# Fitting a helical minibinder to diacylglyceryl transferase

A binder at this site on Thalassospira diacylglyceryl transferase faces mixed chemistry: aromatic rings and prolines lie beside charged side chains and exposed loop backbone. Covering the oily groups also takes water away from their polar neighbours.

Target sequence: MQDNGEIDDDNPLLLVEDIAQTNQWNLERRSADEIVVEIPGHWCTYLAYFTWRDDAEALHIACCFDLVVPEAIRPRMYELLAKCNEQLWIGHFGLWQDENMPLFRHTLLFGGDAPPATEQFEELIEIAICECERFFPAFNFVLADDKTPDEALASSMLEPVGQA

Starting binder: DTADRALLMAASLILRLMKNNGFEEYPSLLEAKEKAKETGDFEPLKEKAKEFLEKLKNMDDYYKEKYMLLAAMYEHVIKLEKEEQ

Predicted starting complex, target first:
Amino acid sequence: MQDNGEIDDDNPLLLVEDIAQTNQWNLERRSADEIVVEIPGHWCTYLAYFTWRDDAEALHIACCFDLVVPEAIRPRMYELLAKCNEQLWIGHFGLWQDENMPLFRHTLLFGGDAPPATEQFEELIEIAICECERFFPAFNFVLADDKTPDEALASSMLEPVGQA
Amino acid sequence: DTADRALLMAASLILRLMKNNGFEEYPSLLEAKEKAKETGDFEPLKEKAKEFLEKLKNMDDYYKEKYMLLAAMYEHVIKLEKEEQ
Repeated sequence: MQDNGEIDDDNPLLLVEDIAQTNQWNLERRSADEIVVEIPGHWCTYLAYFTWRDDAEALHIACCFDLVVPEAIRPRMYELLAKCNEQLWIGHFGLWQDENMPLFRHTLLFGGDAPPATEQFEELIEIAICECERFFPAFNFVLADDKTPDEALASSMLEPVGQA
Repeated sequence: DTADRALLMAASLILRLMKNNGFEEYPSLLEAKEKAKETGDFEPLKEKAKEFLEKLKNMDDYYKEKYMLLAAMYEHVIKLEKEEQ
């Protein structure tokens, strides 16, 4: 029981730290309100940036791909982003302009009555990684294989032919 | 040609999977890819990709979805080769 008349900061980043520790993911604290977590995936190790904005009571995730987008390819990448985002239920893909890297972004708002729960963050992280893994091939095809966004998405969504 | 480019796309993803997950086959597939680009003979690359996909097919469920995608890409390469005959 913690009834000493003082309550510690309820910064949600502490819950993210617990999740990272449980999963044995490498974590780096950048500031009181920002941490970076290395999350292993099939295609790459993702860098997930978590930022807490106290004034908005909001937690922001930015999950970055291990891909670099040259300037010449940016128009194709913007088209690809738009088409990928049409298939998302939550979050959206973007391009981190300073680093020229694709990323998945989402923000959780906690200005309501319910306190944040670890399961919400675990589900968000799972969704972010799942979507990054699902679309990573399409980004790779546009960048490495000079494909149009339509060609890249078609190639990334192939299913085995049953009797062919 | 079109089938060769499709094979390079599949090989690029296979190499990323291999490197990120520590597969010992990574150096040999990478070499086969570079030699295919230099010589124009893609059969060694195609055979090595096929061998790895057979290995991946028999691995645990962690790789199941990635195997399904990569196998579909390989089938597409074979289909394109038949169309180019």

The 85-residue binder meets this surface with helices 1 and 4. All structures and binding effects here are computed, not measured, and may be mistaken.

## The aromatic loop and helix 1

The first variant, K66P, replaces a helix 4 lysine that rests against target H42 and W43 and forms a salt bridge with E133. Predicted binding is greatly improved, and the edit is kept. Proline gives up the salt bridge but touches both rings, while binder Y62 gains a hydrogen bond to the target's G41 backbone. A compact, rigid residue probably suits this loop better than a flexible, charged one.

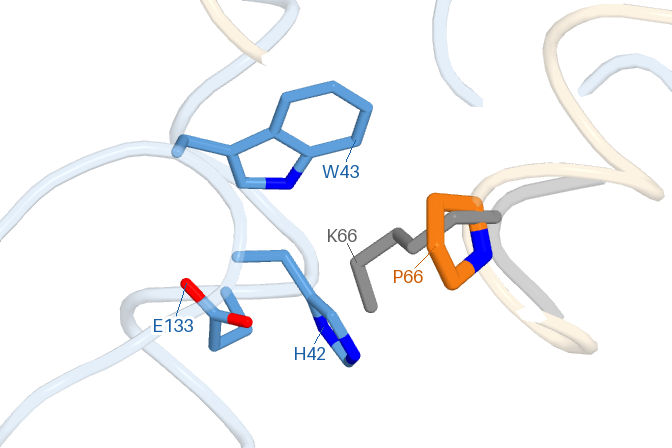
K66P beside target H42, W43 and E133, with the old side chain gray, the new one orange and target residues blue. The close-ups each come from a single predicted structure, whose polar contacts are dashed; the description keeps to bonds found in a majority of the models.

Next, M9H and M68H replace a helix 1 methionine touching target F141, D145 and K147 and a helix 4 methionine touching P160. Against the best design so far, predicted binding is sharply reduced. Binder H9 adds a hydrogen bond to target K147, but H68 has no stable partner. Lost nonpolar packing at either position could be responsible.

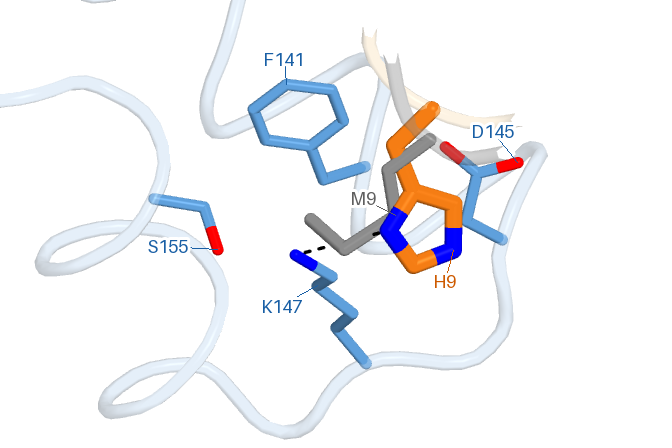
M9H among target F141, D145, K147 and S155.

R16K and N20Y both alter helix 1. The arginine contacts target W43, F136 and the D66 backbone; the asparagine touches W43 and C44 and hydrogen-bonds to the G41 and H42 backbone. The pair greatly reduces predicted binding. No reliable bound arrangement emerges, perhaps because tyrosine cannot reproduce asparagine's close fit to the loop.

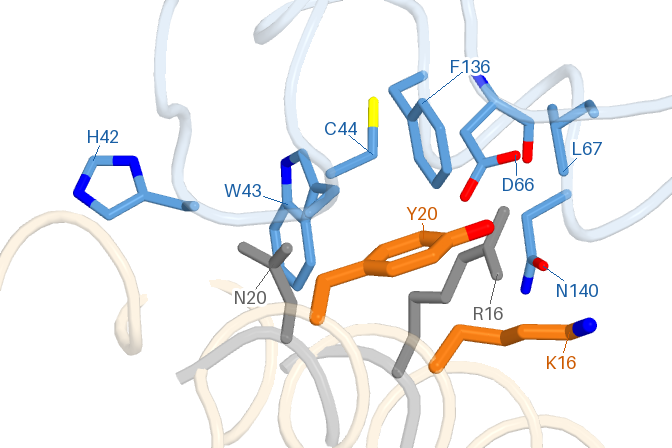
R16K and N20Y overlaid on the earlier pose, near target H42, W43, D66 and F136.

L17H changes a helix 1 leucine lying against target H42 and W43, while E75G removes a helix 4 glutamate grazing P160 and V161. Predicted binding is much reduced, and the binder's placement is uncertain. Histidine may cover the rings poorly, or glycine may loosen its helix.

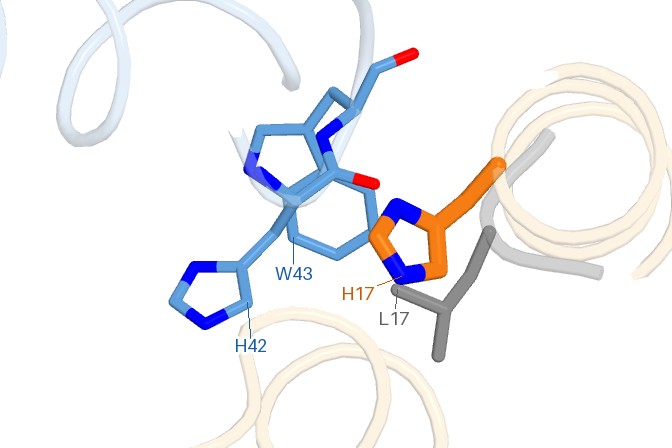
L17H overlaid on the earlier pose, beside target H42 and W43.

M9L alone revisits the methionine against target F141, D145 and K147. Predicted binding is essentially unchanged, so methionine stays. Leucine reaches the same partners, suggesting that either nonpolar side chain serves.

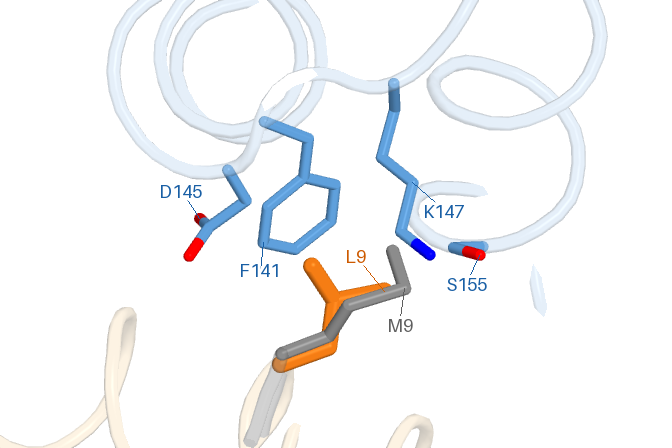
M9L with target F141, D145, K147 and S155.

## The target's tail and helical face

A72V enlarges a helix 4 alanine nestled against target L158, E159 and P160. This small edit leaves predicted binding greatly reduced. Valine makes no lasting contact, and binder M68 and M73 lose target P160 and L158, respectively. The branched side chain probably pushes the tail away.

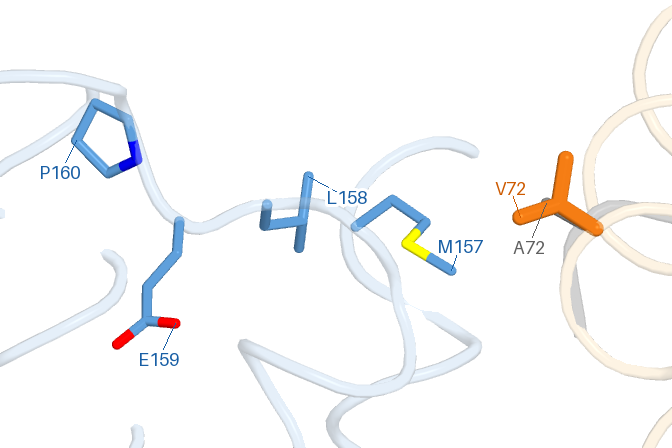
A72V facing target M157, L158, E159 and P160.

On helix 1, L13Y replaces a leucine seated among target W43, P137 and F141, and N20S shortens the asparagine bonded to the G41 and H42 backbone. The result is strongly reduced predicted binding. Both new residues form hydrogen bonds, but binder S12 loses its bonds to target N140 and D145, and binder L17 leaves W43. Tyrosine's bulk may displace its neighbours.

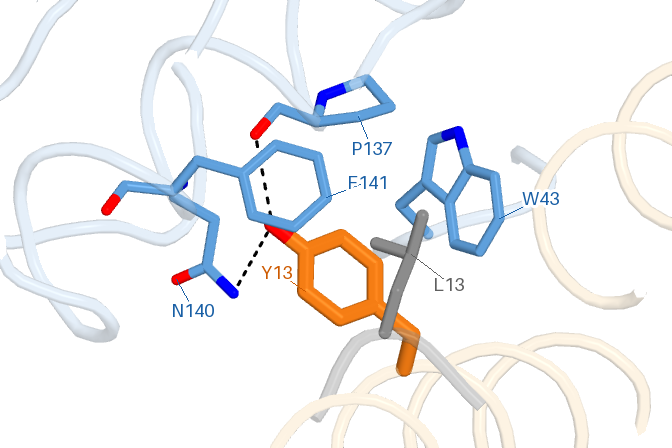
L13Y among target W43, P137, N140 and F141.

S12H changes the helix 1 serine bonded to target N140 and D145, and M68D changes the methionine on target P160. Predicted binding is improved, and both edits join the best design so far. Histidine retains only the D145 bond, aspartate still touches P160, and binder Y62 loses its bond to target G41. These contacts do not explain the gain.

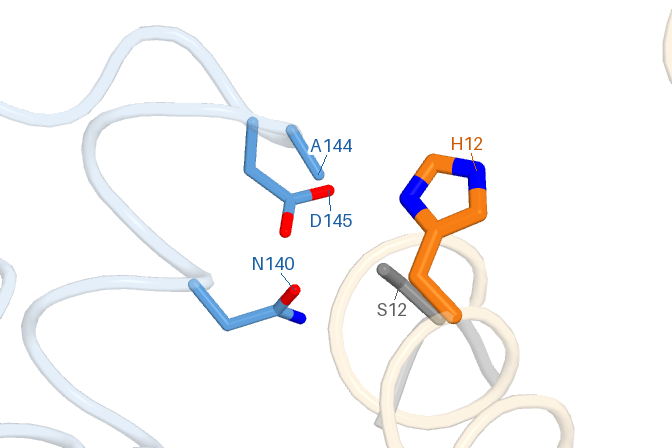
S12H near target N140, A144 and D145.

H12N then replaces that histidine on target D145, while L13Y again replaces the leucine on W43, P137 and F141. Together they markedly reduce predicted binding. Asparagine finds no steady partner; tyrosine hydrogen-bonds to target N140 and the F141 backbone, but binder L17 again loses W43. The repetition casts suspicion on tyrosine, although neither variant isolates it.

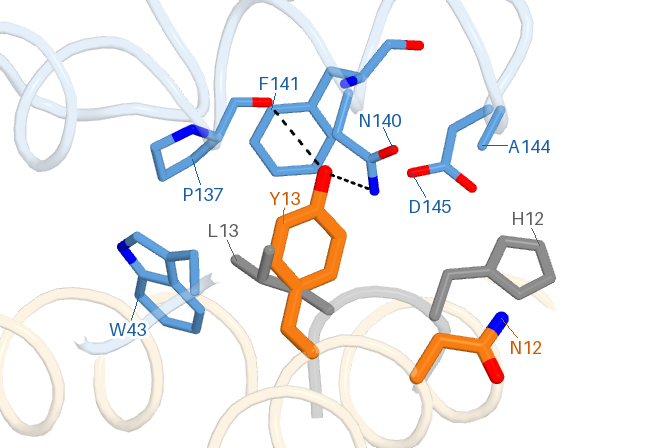
H12N and L13Y beside target W43, N140, F141 and D145.

R5E reverses a helix 1 charge with no stable target contact, and R16A trims the arginine touching target F136 and the D66 backbone. This variant improves predicted binding and becomes the best design so far. Alanine still meets F136, now joined by binder L13. Binder E5 only brushes target K147, but binder D1 forms a salt bridge with it. Less repulsion near that lysine or closer packing could account for the gain.

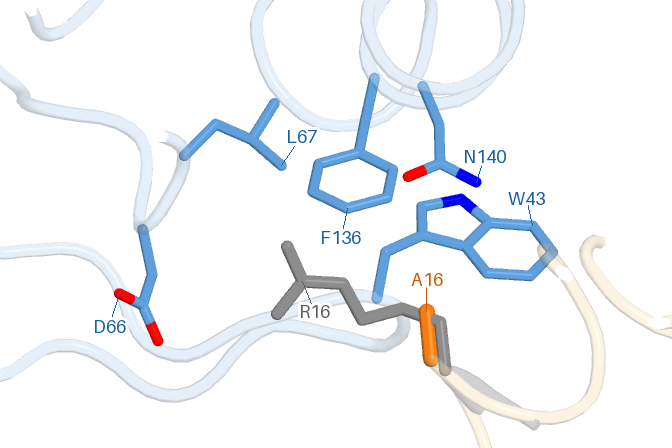
R16A near target W43, D66, F136 and N140.

L13H alone changes the leucine now touching target W43, F136, P137, N140 and F141. Predicted binding is heavily reduced. Histidine bonds to the P137 backbone but loses F136 and N140, and binder H12 trades its bond to target D145 for one to N140. As with tyrosine, new hydrogen bonding seems a poor substitute for leucine's nonpolar fit.

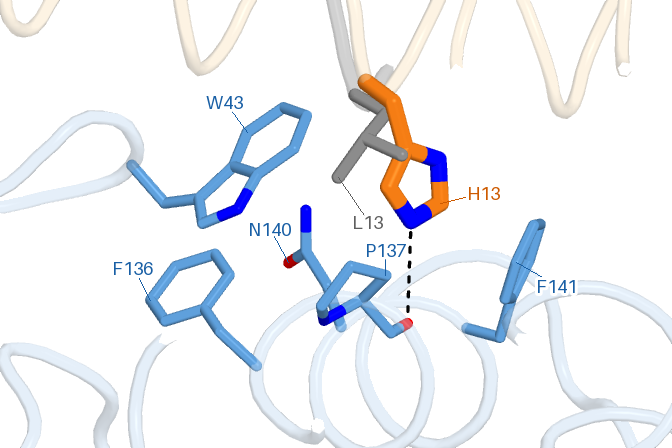
L13H among target W43, F136, P137, N140 and F141.

## Along helix 4 and the rim

E75V and H76I replace a helix 4 glutamate resting on target V161 and a histidine grazing L158. With predicted binding about unchanged, neither is kept. Isoleucine packs against L158 while valine only skims V161, so gains and losses may cancel.

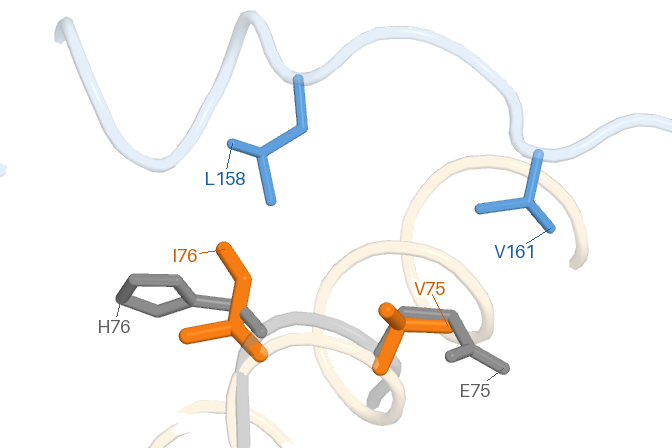
E75V and H76I beside target L158 and V161.

E5W and D68V remove binder acids that brush target K147 and touch P160, respectively. Predicted binding is reduced by a wide margin. Tryptophan reaches target K147 and S155, and valine P160 and A164, but binder D1 loses its salt bridge and A16 loses target F136. Extra rim contact may come at the expense of better interactions.

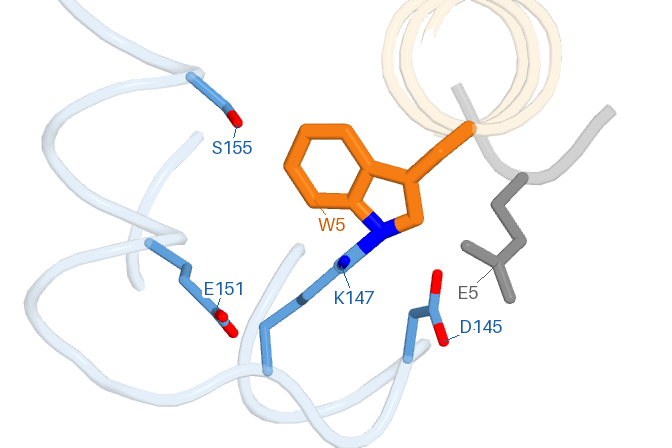
E5W near target D145, K147, E151 and S155.

L17N and P66K change two binder residues covering target H42 and W43. Here predicted binding is severely reduced, with no dependable model of the complex. Lysine already ranks below proline at this position, and asparagine probably removes more nonpolar cover.

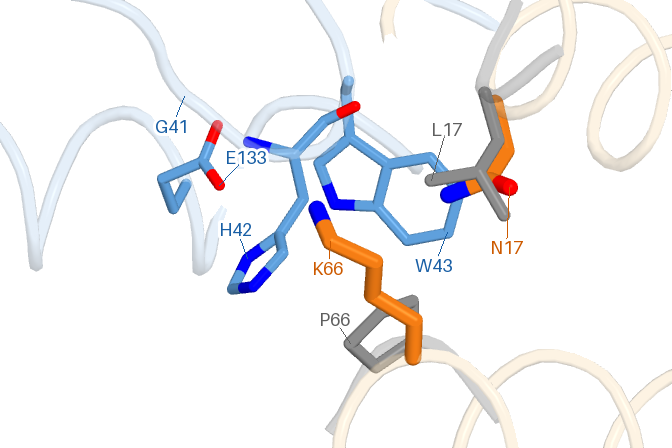
L17N and P66K overlaid on the earlier pose, near target G41, H42, W43 and E133.

D68W and H76W put tryptophans in place of the aspartate on target P160 and the histidine near L158. Predicted binding is greatly reduced. The binder has no convincing placement, so crowding of the target's tail is only a guess.

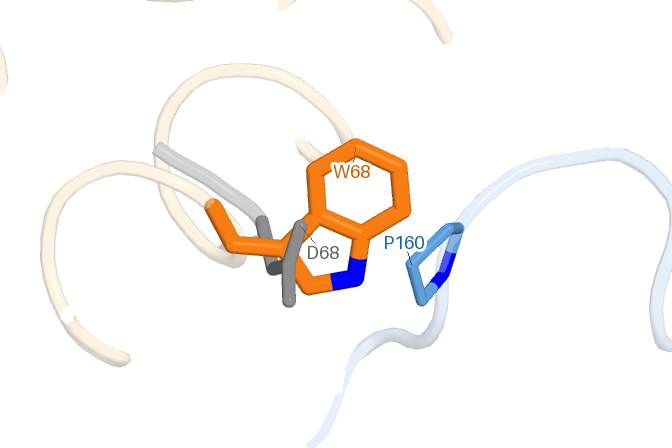
D68W overlaid on the earlier pose, beside target P160.

## The whole interface

The best design overall carries R5E, S12H, R16A, K66P and M68D, and its predicted binding is greatly improved over the start.

Final sequence: DTADEALLMAAHLILALMKNNGFEEYPSLLEAKEKAKETGDFEPLKEKAKEFLEKLKNMDDYYKEPYDLLAAMYEHVIKLEKEEQ

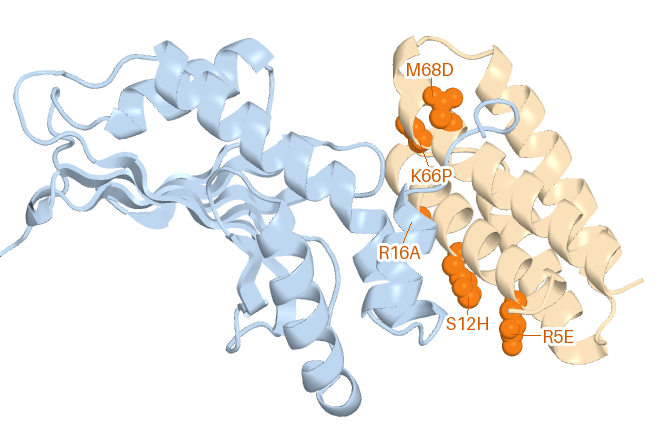
The final complex, with the target pale blue, the binder pale orange and side chains that differ from the start as orange spheres.

The predictions favor closely fitted nonpolar side chains at the centre: binder L13 among target W43, F136, P137 and F141, and binder L17 and P66 over target H42 and W43. Binder position 9 accepts methionine or leucine, while position 72 favors a small alanine against the tail.

Around this core, the favored design keeps binder N20 and N21 bonded to loop backbone, H12 bonded to target D145, and D1 paired with target K147. Acids at binder positions 5 and 68, histidine at 12 and alanine at 16 have support only as paired edits. The predictions argue against polar rings at 13, lysine at 66 and branching at 72 and, less directly, against polar residues at 17 and tryptophans along the rim.